# An antibody Fv against a Halorubellus DUF7552 protein

The target was a DUF7552 domain-containing protein from Halorubellus; the sequence used may be a single domain of it.

Target: MAATANSSPGSPSLCSLRRRVEALAAPDGAFVVATVDTGIRPVPAAGLRFDSPGAAREAAALTEAYRRALRRYDSRLPRYDVVARRDSCSRR

Starting Fv: VH: EVQLVESGGGLVQPGGSLRLSCAASGFTISSYSMHWVRQAPGKGLEWVGALLENGDTSYNSNLKSRFTISRDTSKNTVYLQMNSLRAEDTAVYYCAREYSYGDTRYFDYWGQGTLVTVSS VL: DIQMTQSPSSLSASVGDRVTITCRASESIVYLLSWYQQKPGKAPKLLIYNFNNLQSGVPSRFSGSGSGTDFTLTISSLQPEDFATYYCKQNGLKSSTFGQGTKVEIK

Folding the sequences together gives this model.
Amino acid sequence: MAATANSSPGSPSLCSLRRRVEALAAPDGAFVVATVDTGIRPVPAAGLRFDSPGAAREAAALTEAYRRALRRYDSRLPRYDVVARRDSCSRR
Amino acid sequence: EVQLVESGGGLVQPGGSLRLSCAASGFTISSYSMHWVRQAPGKGLEWVGALLENGDTSYNSNLKSRFTISRDTSKNTVYLQMNSLRAEDTAVYYCAREYSYGDTRYFDYWGQGTLVTVSS
Amino acid sequence: DIQMTQSPSSLSASVGDRVTITCRASESIVYLLSWYQQKPGKAPKLLIYNFNNLQSGVPSRFSGSGSGTDFTLTISSLQPEDFATYYCKQNGLKSSTFGQGTKVEIK
């Protein structure tokens, strides 16, 4: 509710970035957004799946934008480099 | 076993100063961010400030000029120096250890608290 | 600065009731939110971290949920030991902030 008026000329809101990631998700998808080396699935993509590599790559870019905005609130947060990747333990 | 024990509370007049101690056992304080949280009688919890692992501090903006957090690693102790005390500073003061891993943070251990009463 | 607004401020409930407490952040903090329980004369105790993860030793009747700026603590069937005050907290470096608390009292 409080996040409905969030347009900003140079900085997308955290709420709008999260909604865009969520809009790309598909419950049965084979792809996830995760870090290359540790497999961490950071918010906002944690728990979401994507049904194409294109959707997952777009979600990864949005996740990095979300993470950059979030670090303005807390500079102690780690920088994650995320990629689209196929989840071999998928859906199940 | 992790323990935090606050001490140094008591009665102090307005305008006075007081230094609280938080003695830690079961862990090394310089490996964690340590926090002070206070609670006025019958009121909610209020974050006072933090001393991070790297020695940096952060404070509630309303208290910043009057309160200072420091540590003595040889005594495994964190301090809260309170100056120019006011009646509204009357509270139980807790120290808390911050668990931090990746994006996850929370206060996993708290002391019992020490009461500071500021009255004329 | 991020403000945390809890509601209600207090509530009366009976053993066995389902209790819901809400916390609204002035900005999105989805994974930085935690819930604490405090009984009179005691230090707070962590219940839930990262808005929906139960701390070890916390009964499964406690659960957390949230989306965007709105977060909820639910007790599915209130027990006598659950009468306490509950606080949400965001863990940002610049504005580590508690909600004002919700007191759950026996009806």

The site combined helical residues (L14, C15, R18, E22, Y66, R67, L70, R72, Y73) with loop residues (V43, P44, D74, R76, L77, P78, Y80). Binder residues carry H: or L: for the heavy or light chain, numbered sequentially along each, and target residues have no prefix.

All structures and binding effects were computed, and nothing was measured experimentally. At each step a script mutated the template, the best design so far, which changed only where stated.

## Step 1: H:S33Y + L:L32R + L:L93N

H:S33 grazed R76, L:L32 had no lasting contact, and L:L93 lay against D74 and R76.

The variant was expected to be a weaker binder than the starting Fv. It could not be placed reliably, leaving the cause unclear.

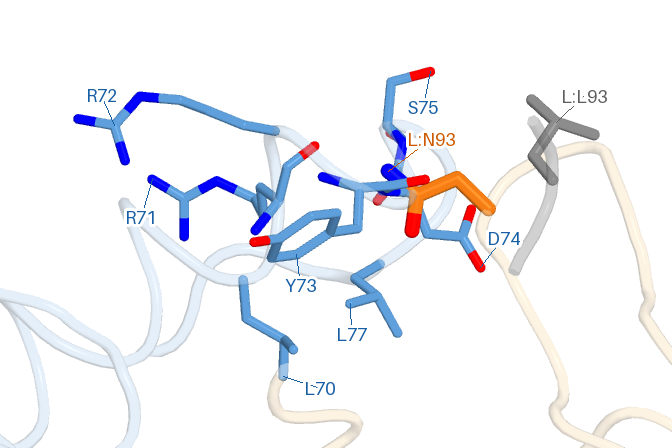
L:L93N near Y73, D74 and L77, with the old side chain gray, the new one orange and target residues blue. Dashes in these pictures mark polar contacts in a single prediction; the discussion ignores those that don't recur across predictions.

## Step 2: H:R105N + L:V30L

H:R105, in CDR-H3, formed a salt bridge with D74 while lying against the like-charged R76. L:V30 touched R18.

A weaker binder was predicted, with no dependable pose. Asparagine cannot form that salt bridge, which may have outweighed any relief of repulsion.

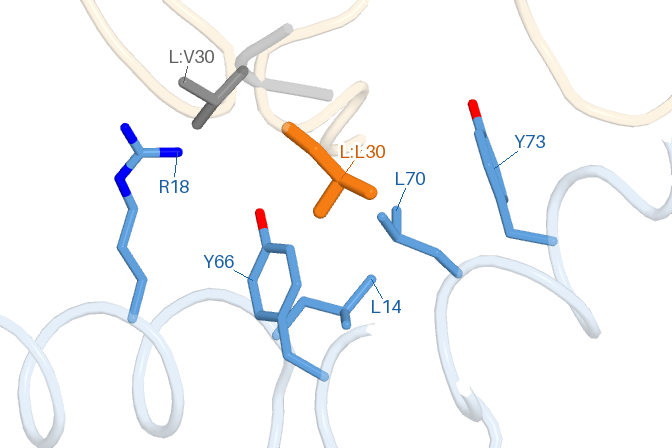
L:V30L beside L14, R18 and Y66.

## Step 3: H:R105Y + L:Y31I + L:L93P

H:R105 paired with D74, L:Y31 rested on V43, L70 and L77, and L:L93 touched D74 and R76.

This combination was expected to bind more weakly, and its placement was uncertain. Losing the charge pair or the aromatic ring could have contributed.

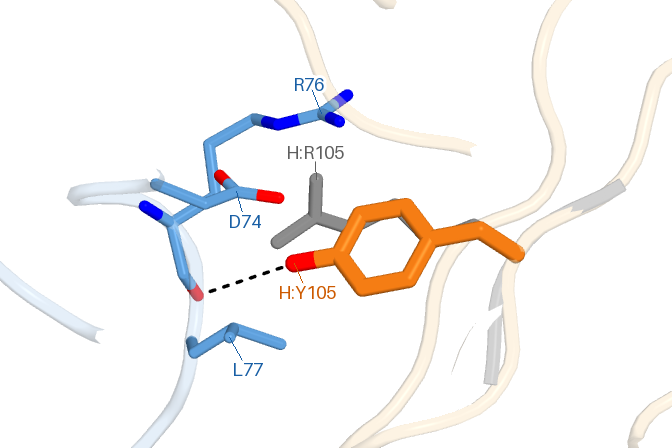
H:R105Y beside D74, R76 and L77.

## Step 4: H:L52P + H:D103I + L:Y31V

H:L52 leaned on R76, H:D103 made a salt bridge with R67, and L:Y31 covered the V43, L70 and L77 patch.

The prediction was a weaker binder, without a credible pose. Isoleucine offers R67 no countercharge and valine covers less surface than tyrosine, though neither was tested alone.

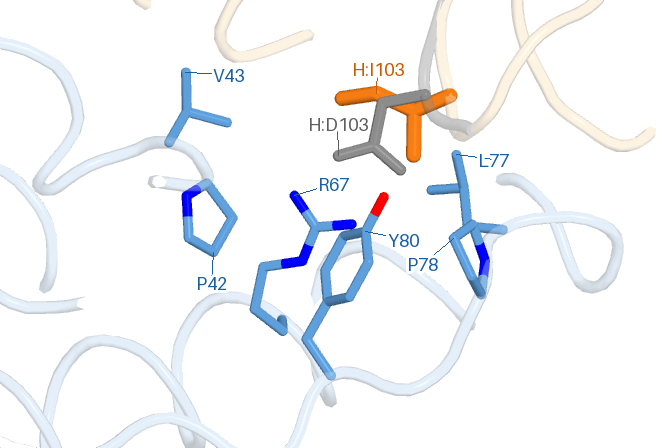
H:D103I near V43, R67 and Y80.

## Step 5: H:L52I + H:S100T

H:L52, in CDR-H2, touched R76, while H:S100 made no consistent contact.

The pair was expected to give a stronger binder and became the template. H:I52 kept the R76 contact, H:T100 still had no steady partner, and L:L32 now reached L77. The added β-branching may have subtly repositioned the loops, but the contacts explained little.

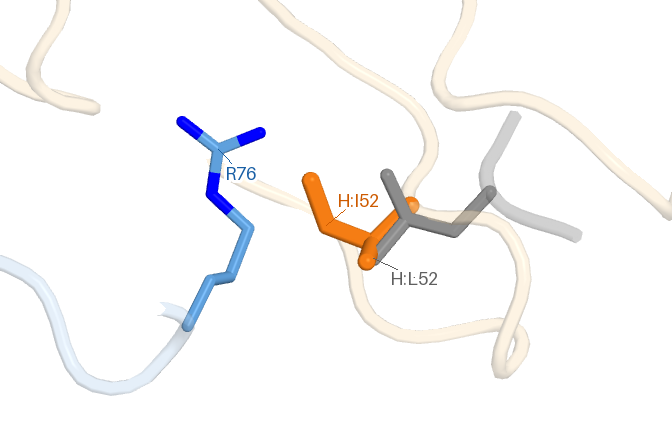
H:L52I beside R76.

## Step 6: L:G92Y + L:L93W

In CDR-L3, L:G92 just brushed D74 and L:L93 lay against R76.

Predicted binding was much weaker, and no reliable pose emerged. Two adjacent large rings may have crowded the surface around Y73 and D74.

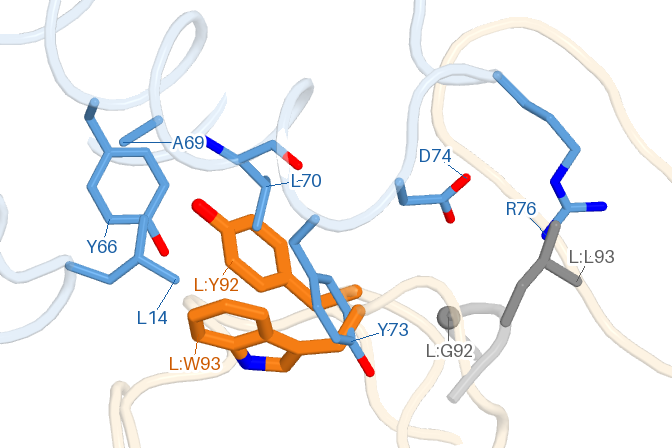
L:G92Y and L:L93W near L70, Y73, D74 and R76.

## Step 7: H:S33N + L:E27N + L:L32V

H:S33 grazed R76. L:E27 touched L14 and hydrogen-bonded to the C15 backbone, and L:L32 contacted L70 and L77.

The result was expected to be a much weaker binder. With no trustworthy pose, the loss could not be traced.

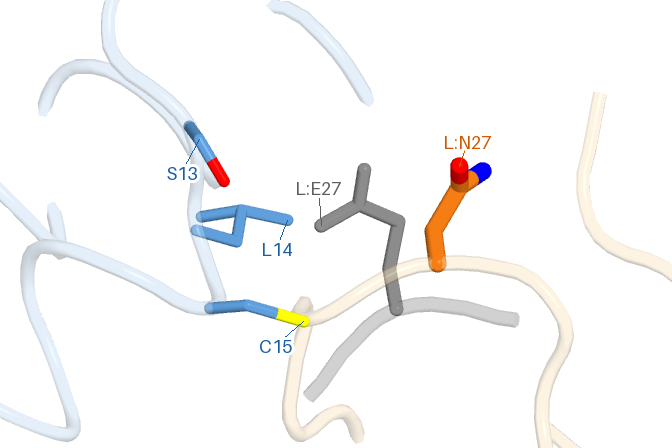
L:E27N near S13, L14 and C15.

## Step 8: L:Y31F + L:L32P + L:G92L

In this template L:Y31 touched V43, L:L32 covered L70 and L77, and L:G92 only skimmed D74.

A much stronger binder was predicted, and all three mutations were carried forward. L:F31 and L:P32 traded partners, the ring taking L70 and L77 and the proline V43. L:L92 filled in against L70, Y73 and D74.

L:V30 gained V43 and a backbone hydrogen bond to Y66, and the L:L93 backbone bonded to D74. L:E27 lost L14, and L:S28 lost its packing with R18 and its bond to Y66. Fuller nonpolar cover of the patch around L70 probably helped, though the credit could not be divided.

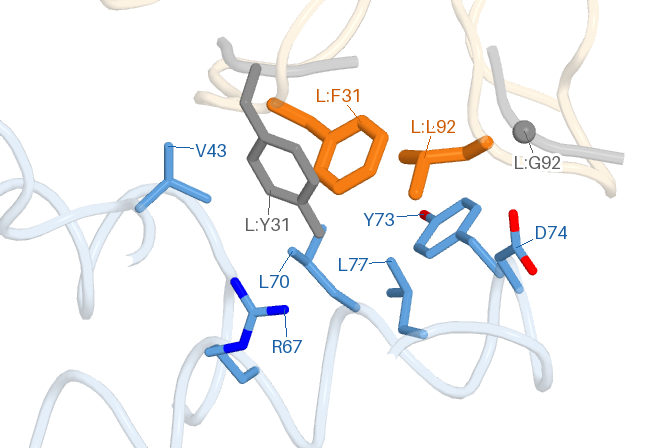
L:Y31F and L:G92L among V43, L70, Y73, D74 and L77.

## Step 9: L:I29Y + L:L92W

L:I29 sat against L14, and L:L92 against L70, Y73 and D74.

These mutations were expected to make a much weaker binder. The pose shifted, with both rings touching P9 and L:W92 retaining only L70 of its former partners. The backbone bonds to Y66 and D74 disappeared, although H:E53 gained a salt bridge with R76. The rings were probably too large for the original fit.

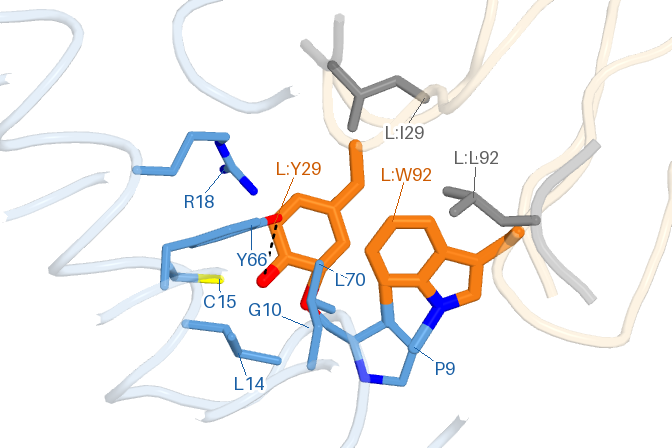
L:I29Y and L:L92W near P9, L14, Y66 and L70.

## Step 10: H:G102F + L:L93D

H:G102 lightly touched P78 and Y80. L:L93 contacted D74 and R76, its backbone hydrogen-bonded to D74.

Binding was predicted to be far weaker. In a shifted pose, H:F102 met I40, P78 and Y80, and L:D93 added hydrogen bonds to S75 and R76. However, L:V30 lost R18 and V43, and framework residue L:I2 lost Y73. Those losses, with repulsion between L:D93 and D74, plausibly outweighed the gains.

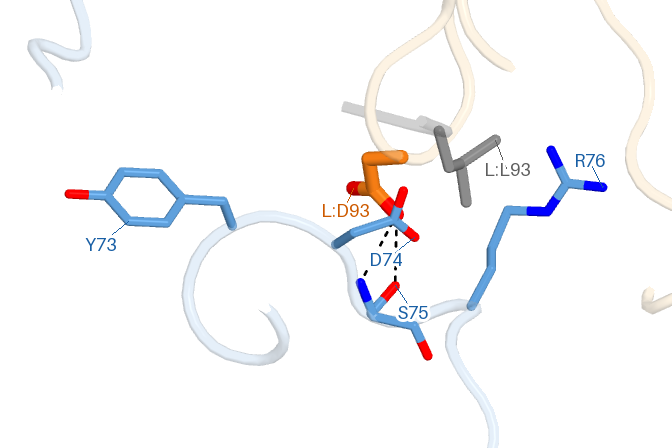
L:L93D beside D74, S75 and R76.

## Step 11: L:E27V + L:S28G

In CDR-L1, L:E27 hydrogen-bonded to Y73, while L:S28 touched C15 and hydrogen-bonded to R18.

The variant was expected to be a stronger binder and took over as template. L:V27 only grazed C15, and L:G28 bonded to R18 through its backbone. Glycine may have let the loop settle against the helix; the contacts alone did not explain the gain.

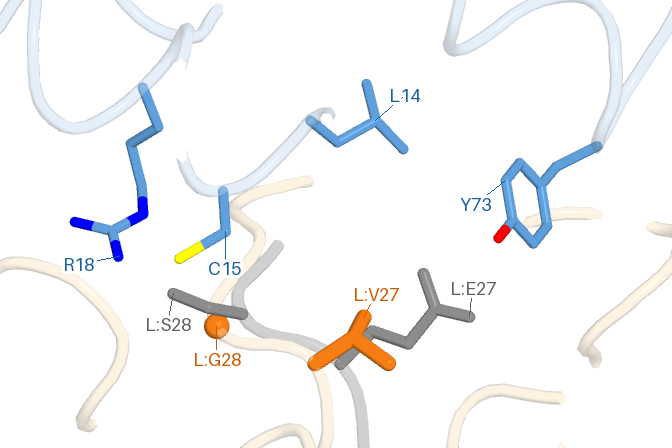
L:E27V and L:S28G near C15, R18 and Y73.

## Step 12: L:F31Y + L:L92F

L:F31 covered L70 and L77, and L:L92 lay on L70 and Y73.

A far weaker binder was expected. L:Y31 hydrogen-bonded to D74 and kept L77 but left L70, while L:F92 had no stable contact. L:V30 lost R18 and V43, and L:I2 lost Y73. New polar contacts, including H:E53 with R76, apparently could not replace the nonpolar packing.

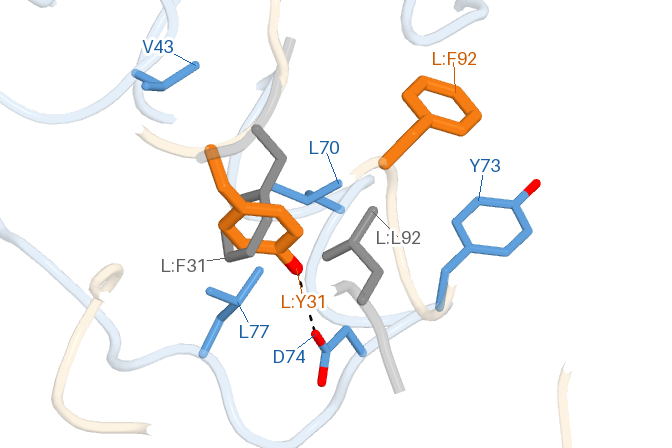
L:F31Y and L:L92F near L70, Y73, D74 and L77.

## Step 13: L:L93I + L:K94G

L:L93 touched D74 and R76. L:K94 rested on Y73, and their backbones shared a hydrogen bond.

Predicted binding fell sharply. L:I93 kept leucine's contacts and L:G94 the backbone bond, but neither L:G94 nor L:L92 packed against Y73, and L:V30 left V43. Lysine's long aliphatic stem may have helped enclose Y73.

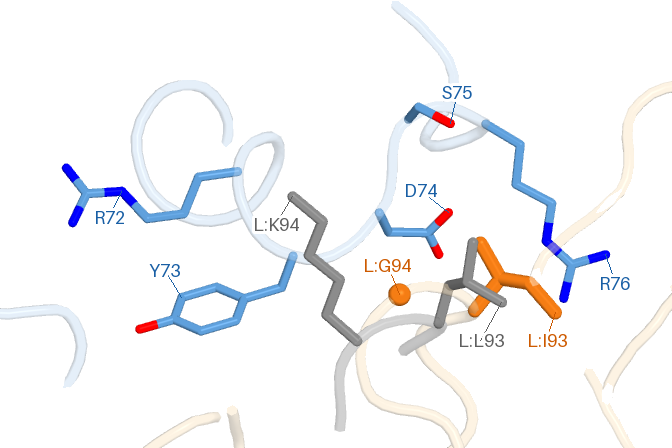
L:L93I and L:K94G beside Y73, D74 and R76.

## Step 14: H:S33R + H:E98V + L:L93F

All three positions met R76: H:S33 by a hydrogen bond, H:E98 by a salt bridge, and L:L93 by packing. L:L93 also held D74.

The design was expected to be a much weaker binder and had no reliable placement. Removing an acid and adding a base beside R76 probably made the electrostatics unfavorable.

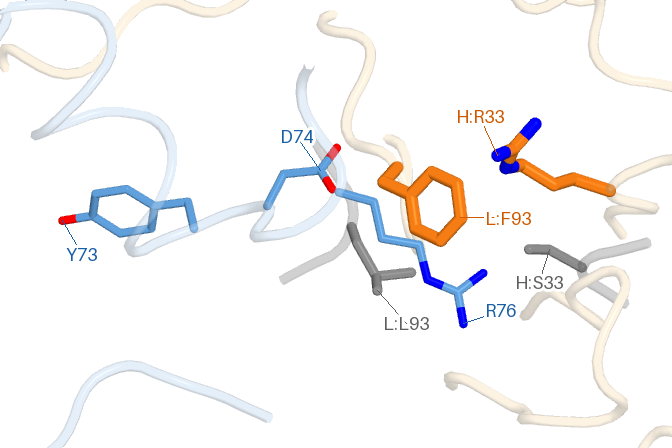
L:L93F and H:S33R near Y73, D74 and R76.

## Step 15: L:V27T + L:I29T

L:V27 brushed C15, and L:I29 sat against L14.

Expected binding was about the same, so the template stayed. L:T27 still brushed C15, while L:T29 lightly touched L14, Y66 and L70. Both positions seemed to tolerate a compact, branched polar residue.

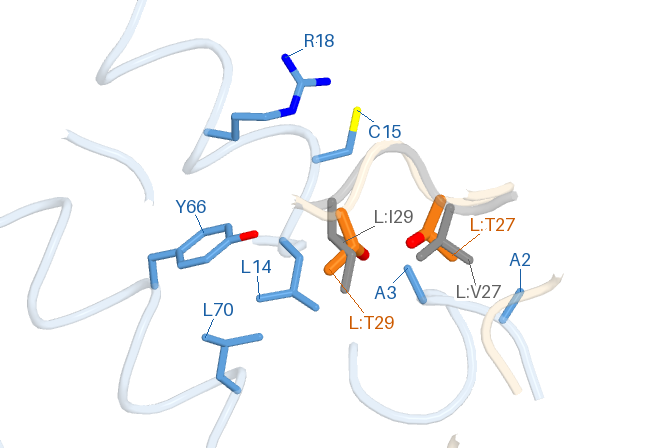
L:V27T and L:I29T near L14, C15, Y66 and L70.

## Step 16: L:L92M + L:L93Y

L:L92 contacted L70 and Y73, and L:L93 contacted D74 and R76.

The prediction was a much weaker binder. L:M92 lost L70 and L:Y93 lost R76, while Y73 lost both L:I2 and its backbone bond with L:K94. The leucines' shape appeared to matter beyond their hydrophobicity.

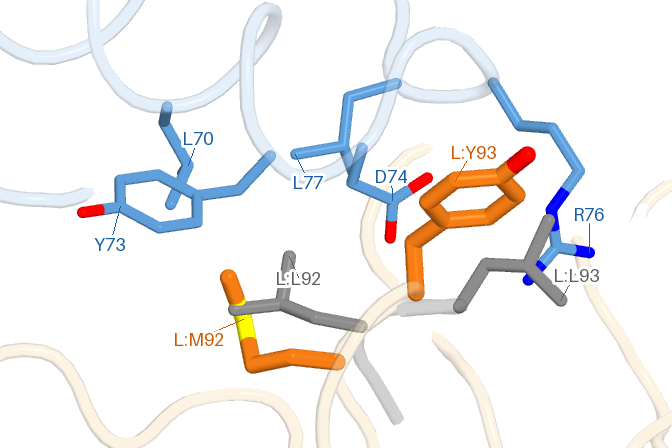
L:L92M and L:L93Y near L70, Y73, D74 and R76.

## Step 17: H:I52Q + L:G28L + L:I29Y

H:I52 touched R76, the L:G28 backbone bonded to R18, and L:I29 touched L14.

This variant was expected to bind far more weakly. All three contacts persisted and L:Y29 added Y66, but L:I2 lost Y73. Extra bulk may have strained CDR-L1, though the contacts hardly accounted for so large a drop.

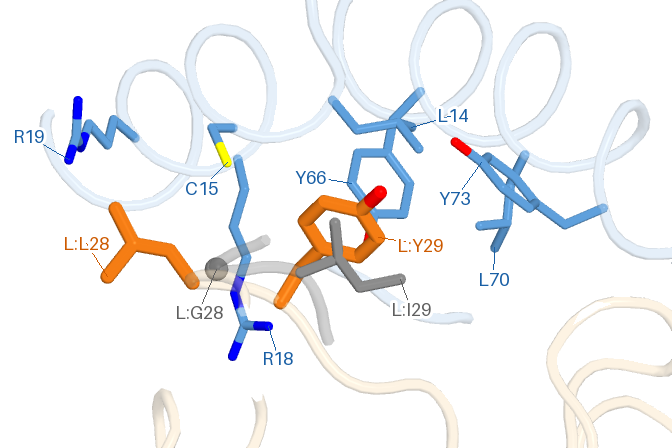
L:G28L and L:I29Y near L14, R18, Y66 and Y73.

## The best design

The step 11 template ranked best, carrying H:L52I + H:S100T + L:E27V + L:S28G + L:Y31F + L:L32P + L:G92L. It was expected to be a much stronger binder than the starting Fv, and its interface was predicted with confidence.

Final Fv: VH: EVQLVESGGGLVQPGGSLRLSCAASGFTISSYSMHWVRQAPGKGLEWVGALIENGDTSYNSNLKSRFTISRDTSKNTVYLQMNSLRAEDTAVYYCAREYTYGDTRYFDYWGQGTLVTVSS VL: DIQMTQSPSSLSASVGDRVTITCRASVGIVFPLSWYQQKPGKAPKLLIYNFNNLQSGVPSRFSGSGSGTDFTLTISSLQPEDFATYYCKQNLLKSSTFGQGTKVEIK

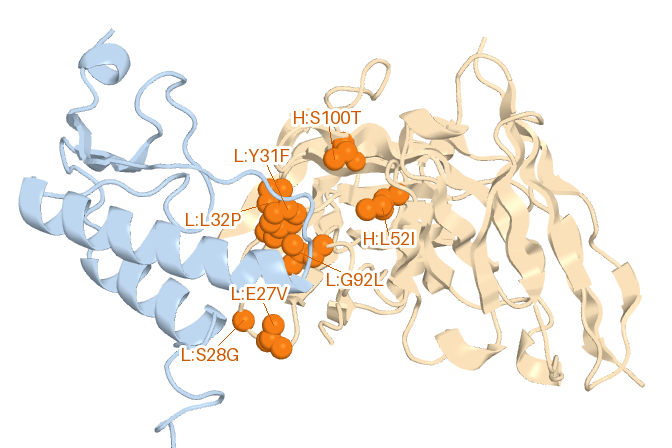
The final complex, with the target pale blue, the binder pale orange and side chains that differ from the start as orange spheres.

## What this target wants

Mutations were always tested together, so preferences at single positions are inferences.

The predictions favored close nonpolar cover from the light chain: L:F31 on L70 and L77, L:V30 and L:P32 on V43, and L:L92 on L70 and Y73. L:I2 and L:K94 enclosed Y73, and L:L93 lay across D74 and R76. Backbone hydrogen bonds from L:G28, L:V30, L:L93 and L:K94 reached R18, Y66, D74 and Y73, respectively. Compact side chains suited light positions 27 to 29.

The favored heavy chain supplied complementary charges: H:E98 for R76, H:D103 for R67 and H:R105 for D74. The small polar H:S33 and aliphatic H:I52 further supported R76.

The predictions disfavored variants that removed those salt bridges, placed aromatic rings at light positions 29, 92 or 93, replaced L:L93 at all, or put an acid beside D74. Extra polar contacts did not compensate when packing around V43, L70 and Y73 was lost.